# Design review: a 74-residue minibinder against a DUF5348 domain-containing protein

The target is a DUF5348 domain-containing protein from Thermanaerothrix, and the sequence used here may be one domain of it. The binder is a minibinder of 74 residues.

Target sequence: MGHRVEVILRTQGGRQLPWMVVHQGRVLPITEWGRAWVDWDGEHYLVRLEGQICELWHNTAETVWYLRDVAGSTHPA

Starting binder sequence: GVITITVDDISLDEKSIIEAVEKILDEAKKKGLTLKSIKAKLNDDKDELYMVLRFESKNGIEYIYRIKAIKEKN

Structures and changes in binding alike were predicted by computation, not measured. Each design was compared with the parent sequence, the best design so far, and took its place only if it was predicted to be better.

## The site

The target offers a strand from Glu6 to Gln12, a nonpolar patch built from Trp19, Met20, Val27 and Pro29, and positive charges at Arg4, Arg10 and Arg26.

In the starting model, the binder's helix 1 covered the patch. Its Glu14 sat against the target's Pro29, Ile17 against Trp19, Ile18 against Met20, Val27 and Pro29, and Val21 against Val27. Glu22 hydrogen-bonded to the backbone of Val27. Binder strand 2 ran along the target strand, with Ala40 and Leu42 pairing through their backbones. Leu35 met Glu6, Ile38 met Ile8, and Lys41 lay on Thr11. From strand 3, Leu49 reached Trp19, and Met51 touched both Ile8 and Trp19.

## Glu14Tyr/Ile18Phe

This pair of helix 1 replacements was predicted to be strongly deleterious. In the parent sequence, Glu14 rested on the target's Pro29, and Ile18 filled the space between Met20, Val27 and Pro29. The model could not place either new side chain with confidence, so there were no new contacts to read. Two bulky rings may have been too large for this surface, but the design does not show which one mattered more.

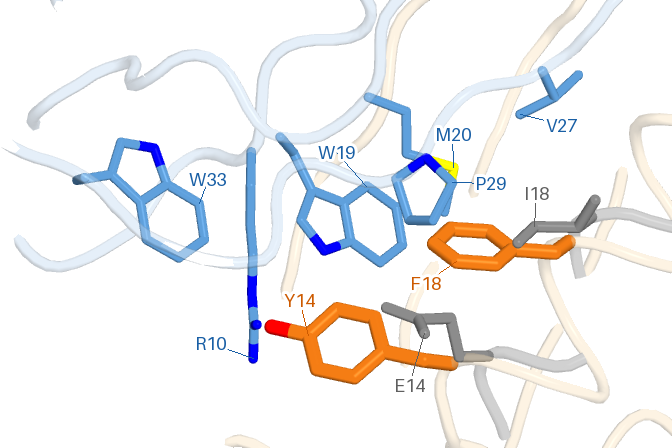
Glu14Tyr and Ile18Phe near the target's Trp19, Met20, Val27 and Pro29, with old side chains gray, new ones orange and target residues blue. The close-ups each come from a single predicted structure, whose polar contacts are dashed; the discussion ignores those that don't recur across predictions.

## Ile18Pro/Lys46Tyr

With helix residue 18 and loop residue 46 replaced, the design was much less likely to bind, by the model. Pro18 still met the target's Met20 and Val27 but lost Pro29. Tyr46 gained packing and a hydrogen bond with Gln12, which Lys46 had only grazed, and the binder's Ile17 added Met20. Proline tends to disrupt a helix, which may have outweighed these gains.

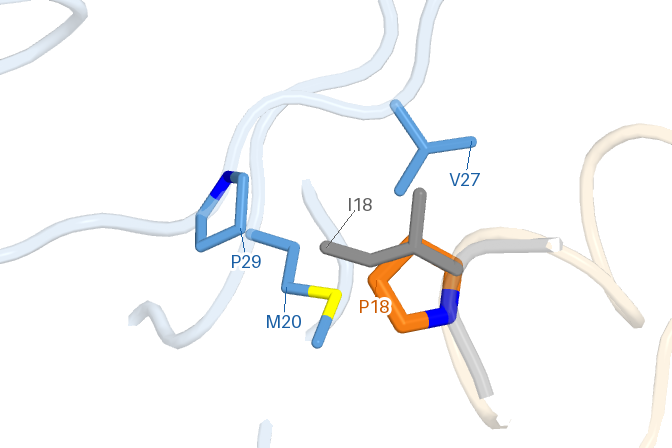
Ile18Pro beside the target's Met20, Val27 and Pro29.

## Lys36Arg/Leu42Trp

Both replacements lay on strand 2, and together they were predicted to be neutral. Arg36 only brushed the target's Glu6. Trp42 gave up Leu42's backbone pairing with Thr11, but its side chain hydrogen-bonded to the backbone of Leu9 and packed against Arg10 and Trp19. Elsewhere, the binder's Glu22 formed a salt bridge with Arg26, while Ala40 lost its pairing with Leu9 and Thr11. The large aromatic surface of Trp42 may have offset the lost pairing.

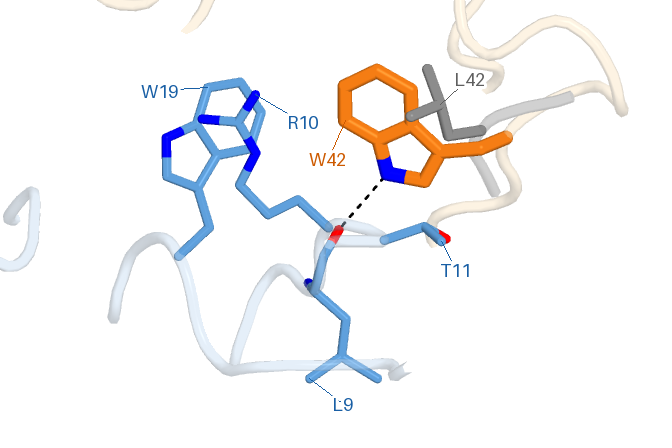
Leu42Trp beside the target's Leu9, Arg10, Thr11 and Trp19.

## Leu35Phe/Lys39Phe

Two phenylalanines on strand 2 were predicted to impair binding. Phe35 kept Leu35's contact with the target's Glu6, and Phe39 grazed Leu9 much as Lys39 had. The contacts hardly changed, so they do not explain the loss.

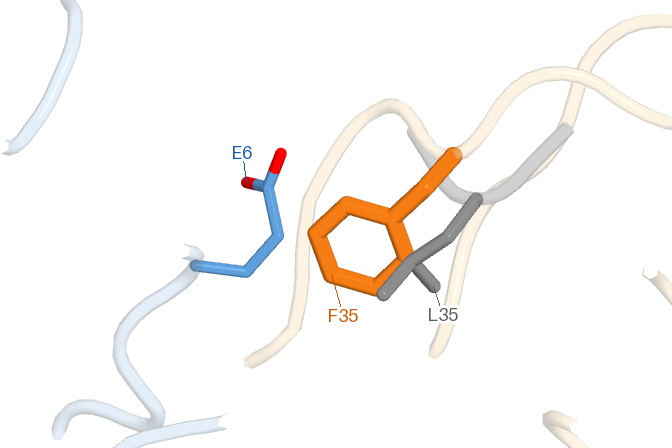
Leu35Phe beside the target's Glu6.

## Lys41Asp/Asn43Asp

These two strand 2 replacements were predicted to be beneficial, and the design became the new parent sequence. Lys41 had merely packed against the target's Thr11. Asp41 packed on Leu9 and Gln16, and its side chain hydrogen-bonded to Thr11, to the backbone of Thr11 and to Gln16. Asp43 settled on Thr11, where Asn43 had made no steady contact.

The binder's Ile38 also moved from Ile8 to Glu6 and Val22, with a backbone hydrogen bond to Glu6, while Leu35 lost Glu6 and Ala40 its pairing with Thr11. A short, polar aspartate probably suits the polar groups of Thr11 and Gln16, though the two replacements were not separated.

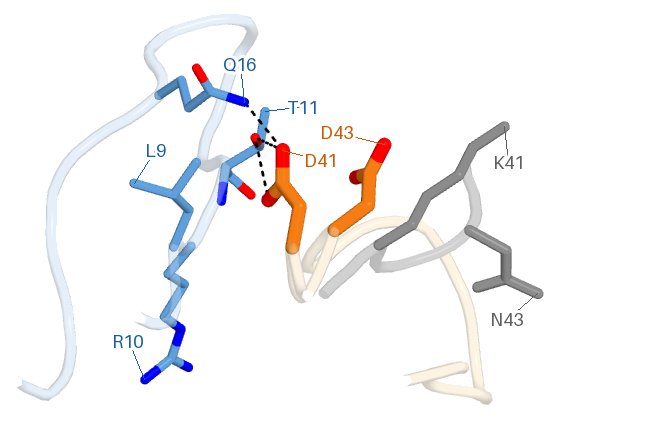
Lys41Asp and Asn43Asp beside the target's Leu9, Arg10, Thr11 and Gln16.

## Ala40Leu/Leu42Thr

Predicted affinity was lower with these strand 2 replacements. Leu40 kept the target's Ile8 and added Trp19, but lost Ala40's backbone pairing with Leu9. Thr42 held none of Leu42's contacts, which had been pairing with Leu9 and Thr11 and packing on Arg10 and Trp19. The binder's Asp41 also lost part of its network. Threonine is smaller and more polar than leucine, and so probably a poorer cover for Trp19.

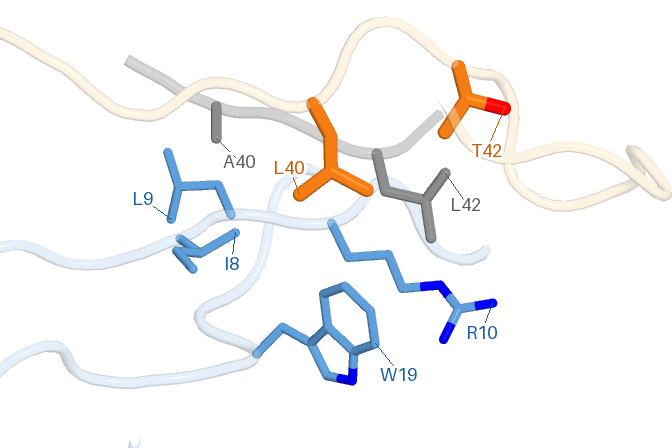
Ala40Leu and Leu42Thr beside the target's Ile8, Leu9, Arg10 and Trp19.

## Leu42Ala/Asp44Tyr

Replacing Leu42 and the neighboring loop residue Asp44 was predicted to be neutral. Ala42 kept the backbone pairing with the target's Leu9 and Thr11 and still touched Trp19, losing only Arg10. Asp44 had made a salt bridge with Arg10 and a hydrogen bond to Gln12. Tyr44 lost both, but packed on Arg10 and Trp19 and kept the backbone bond to Thr11. The binder's Asp45 added contacts with Gln12, Gly13 and Gly14. Aromatic packing by Tyr44 may have made up for the lost charge pairing.

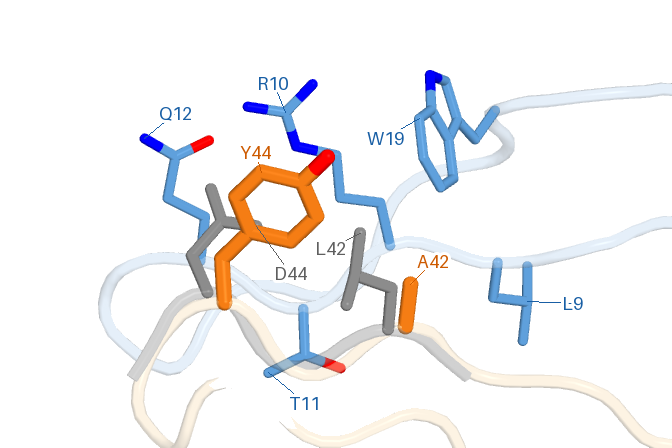
Leu42Ala and Asp44Tyr beside the target's Leu9, Arg10, Thr11, Gln12 and Trp19.

## Glu14Leu/Asp44Glu

The calculation strongly disfavored this design. On helix 1, Leu14 still packed on the target's Trp19, Met20 and Pro29 but lost Glu14's hydrogen bond to Trp19. In the loop, Glu44 kept the negative charge yet touched only Gln12, losing the salt bridge with Arg10 and the backbone bond to Thr11. The longer glutamate may not fit where aspartate did, although Leu14 could share the blame.

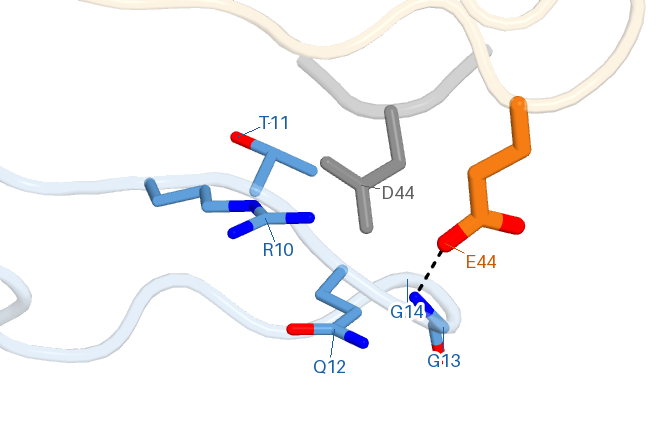
Asp44Glu beside the target's Arg10, Thr11 and Gln12.

## Val21Arg/Leu42Gln

One replacement on helix 1 and one on strand 2 were together predicted to be strongly deleterious. Val21 had packed on the target's Val27, and Leu42 had paired with Leu9 and Thr11 while covering Arg10 and Trp19. Neither new side chain could be placed reliably. Both replacements put polar groups where nonpolar ones had met the target, a likely cost at either position.

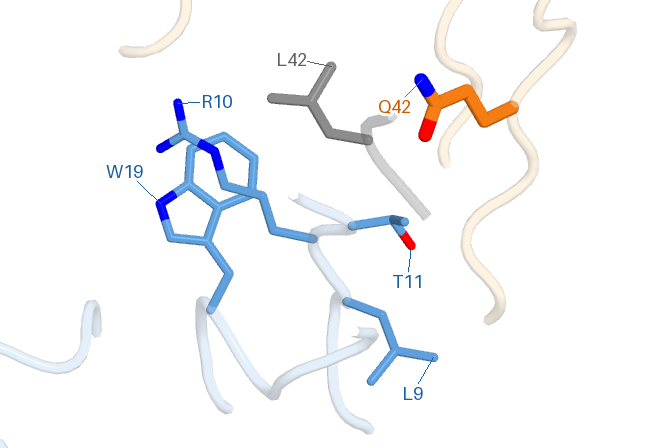
Leu42Gln beside the target's Leu9, Arg10, Thr11 and Trp19.

## Ile18Val/Leu42Trp

Predicted affinity was far lower for this design. Val18 kept every contact Ile18 had made with the target's Met20, Val27 and Pro29. Trp42 stayed on Arg10 and Trp19 but lost the backbone pairing with Leu9 and Thr11. The binder's Ile38 also lost its backbone bond to Glu6. The bulk of tryptophan may have been at odds with strand pairing, but the same replacement had been neutral beside Lys36Arg in the starting sequence, so its effect seems to depend on context.

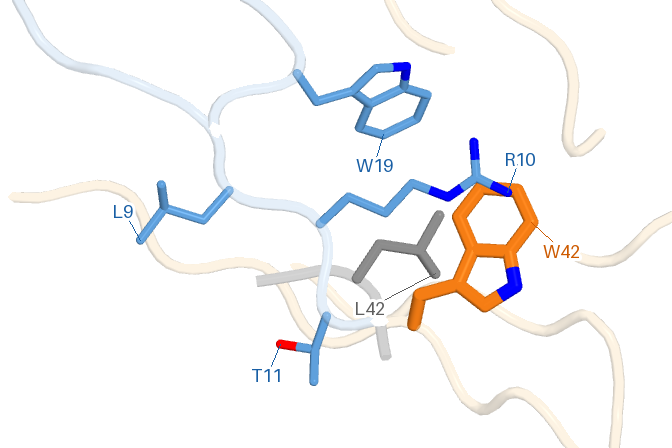
Leu42Trp beside the target's Leu9, Arg10, Thr11 and Trp19.

## Leu35Phe/Asp43Asn

This strand 2 pair was much less likely to bind, by the model. Phe35 packed on the target's Glu6, which Leu35 had barely reached. Asn43, a return to the starting residue, lost Thr11. The binder's Ile38 gained Ile8 but lost Val22 and its backbone bond to Glu6. Asparagine lacks aspartate's charge, which may have mattered, but the two replacements cannot be told apart.

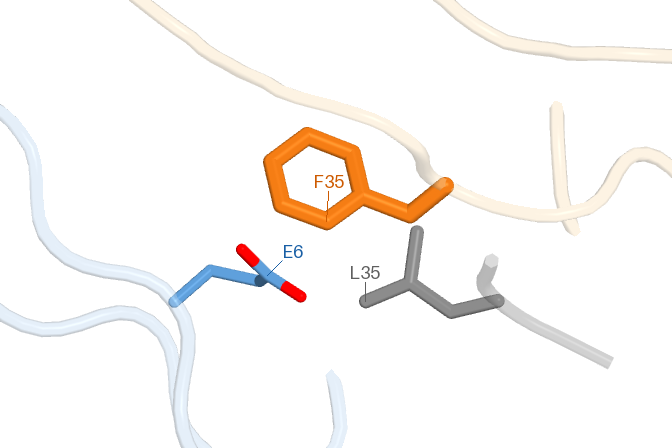
Leu35Phe beside the target's Glu6.

## Leu42Phe/Asp44Tyr

A second design with Tyr44, now beside Phe42, was predicted to be strongly deleterious. Phe42 only grazed the target's Arg10, losing Trp19 and the pairing with Leu9 and Thr11. Tyr44 skimmed Thr11, Gln12 and Gly13 without settling. Since Tyr44 had been tolerated beside Ala42, the larger ring at position 42 may have been the greater problem.

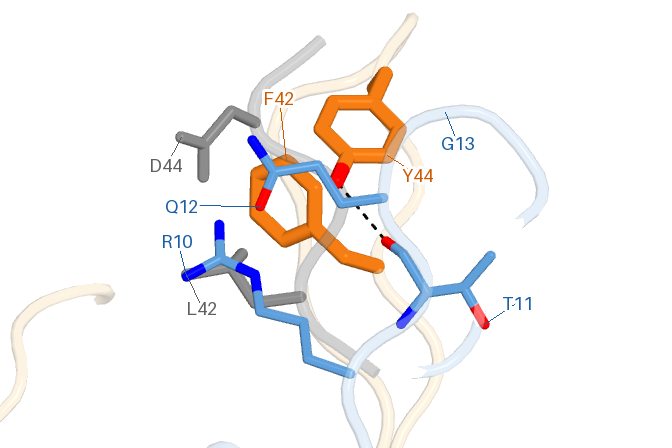
Leu42Phe and Asp44Tyr beside the target's Arg10, Thr11, Gln12 and Gly13.

## Leu25Trp/Asp43Asn

Joining a helix 1 replacement to Asn43 was predicted to impair binding. Leu25 had packed on the target's Gly25, whereas Trp25 moved to Glu6 and Val22. Asn43 brushed Gln12 in place of Asp43's contact with Thr11. The binder's Ile38 lost Glu6, and Glu14 lost Met20. Tryptophan was perhaps too large for the place leucine had held.

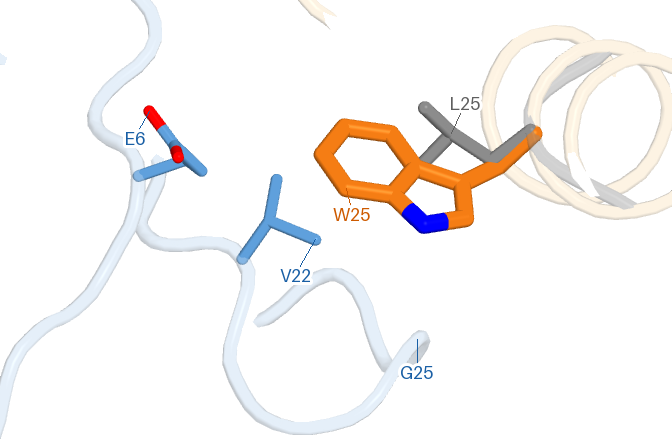
Leu25Trp beside the target's Glu6, Val22 and Gly25.

## Ile17Leu/Asp41Ala

The model strongly disfavored this combination. Leu17 held Ile17's place on the target's Trp19. Ala41 kept only a light touch on Thr11, giving up Leu9, Gln16 and all of Asp41's side-chain hydrogen bonds. Alanine has no polar group to replace them, which is the likelier source of the loss.

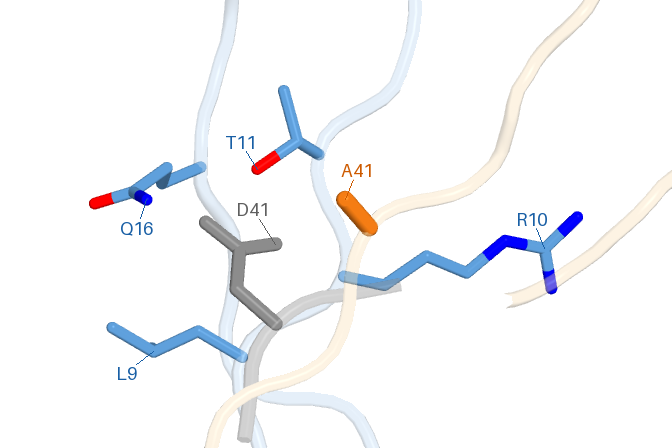
Asp41Ala beside the target's Leu9, Arg10, Thr11 and Gln16.

## Lys36His/Asp43Leu

These strand 2 replacements were predicted to leave binding essentially unchanged. His36 still grazed the target's Glu6 but no longer Arg4. Leu43 made no steady contact, so Thr11 lost its partner. The binder's Ile38 exchanged Glu6 for Ile8, and Leu35 gained Glu6. The contacts do not settle why the result was level, but they suggest that Asp43's touch on Thr11 was not essential.

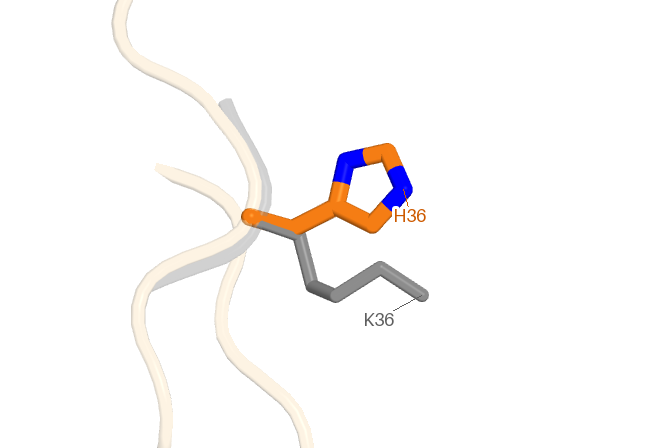
Lys36His, with no target residue close enough to be drawn.

## Leu49Met/Lys73Pro

This design, with one replacement on strand 3 and one in a loop near the end of the chain, was predicted to improve binding and became the new parent sequence. Leu49 had made no steady contact in the previous parent, and Met49 lightly touched the target's Ile8 and Trp19. Residue 73 stayed clear of the target before and after. Such faint contacts explain little of the gain, and neither replacement can be credited alone.

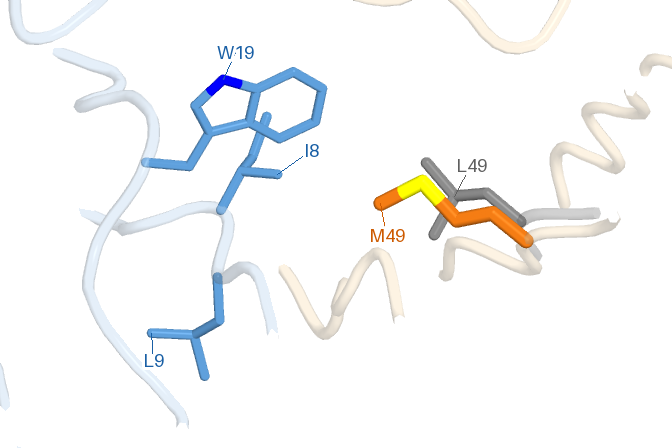
Leu49Met beside the target's Ile8, Leu9 and Trp19.

## Asp26Lys/Met51Ile

No real change in affinity was predicted here. Residue 26, on helix 1, touched nothing on the target as either aspartate or lysine. On strand 3, Ile51 lost Met51's packing on Ile8, perhaps because it is shorter. The binder's Glu22 also lost its salt bridge with Arg26. The contacts do not show why these losses carried no predicted cost.

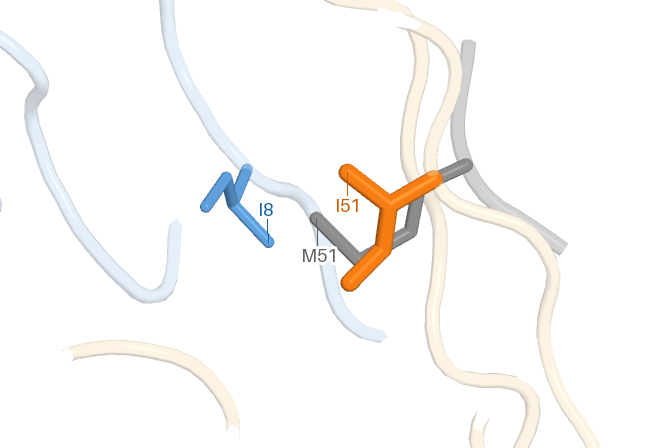
Met51Ile beside the target's Ile8.

## Leu25Ser/Ala40Pro

Binding was predicted to be severely impaired. Ser25 still rested on the target's Gly25. Pro40 lost both Ala40's packing on Ile8 and its backbone pairing with Leu9. The binder's Ile38 and Glu22 lost their bonds to Glu6 and Arg26. Proline is poorly suited to strand pairing, which probably contributed, although Ser25 was not tested alone.

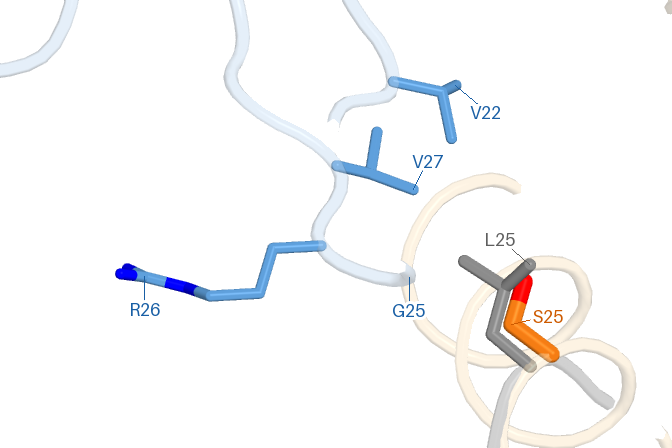
Leu25Ser beside the target's Val22, Gly25, Arg26 and Val27.

## Ile17Val/Asp43Gly

The last design was predicted to be strongly deleterious. Val17 kept the target's Trp19 and Met20. Gly43 barely met Thr11, and the binder's Ala40 lost Ile8 and its pairing with Leu9. Glycine's flexibility may have loosened the strand, but Val17 cannot be excluded as a cause.

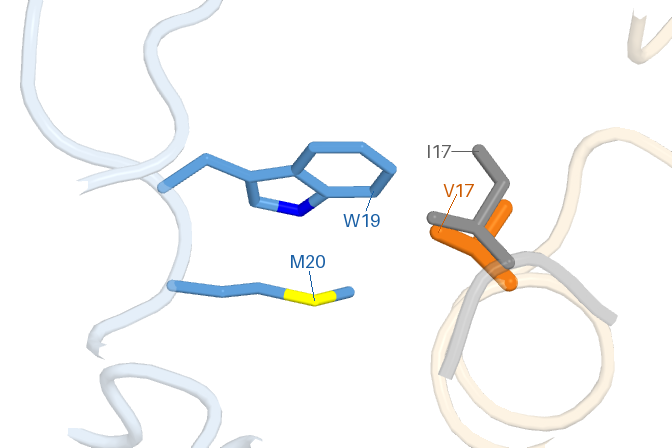
Ile17Val beside the target's Trp19 and Met20.

## The final design

The best design overall carried Lys41Asp, Asn43Asp, Leu49Met and Lys73Pro, and its predicted affinity was far higher than that of the starting sequence.

Final binder sequence: GVITITVDDISLDEKSIIEAVEKILDEAKKKGLTLKSIKADLDDDKDEMYMVLRFESKNGIEYIYRIKAIKEPN

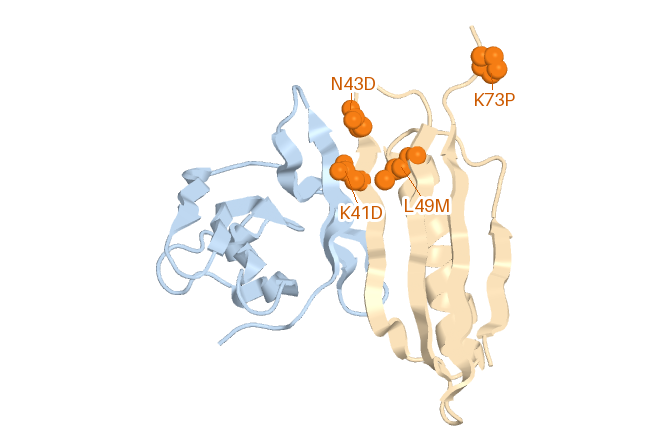
The whole final complex, with the target pale blue, the binder pale orange and the side chains that differ from the start as orange spheres.

## What this target wants from a binder

The predictions favor a nonpolar helix face against the target's Trp19, Met20, Val27 and Pro29. Ile17, Ile18 and Val21 supply it. Phenylalanine, proline and valine at 18 all appeared in strongly disfavored designs, as did arginine at 21, though always with a second replacement. Glu14 and Glu22 add polar contacts at the edge, and Glu22 can pair with Arg26.

Along the strand from Glu6 to Gln12, the binder needs backbone pairing. Small Ala40 allowed it, while leucine and proline there lost it. Position 42 favors a modest nonpolar side chain. Leucine served well and alanine was tolerated beside Tyr44, but threonine, glutamine and phenylalanine came with losses, and tryptophan gave mixed results.

Asp41 has the clearest polar role, bonding with Thr11 and Gln16. Asp44 suits Arg10 and Gln12; glutamate there came with a large loss, while tyrosine depended on its neighbor. Asp43 is less certain, because leucine was tolerated there in one pairing.

The predictions advise against proline within the paired strand or the helix, large rings at positions 18 and 35, and loss of the polar group at 41. Since every design combined two replacements, testing them singly would be the most useful next step.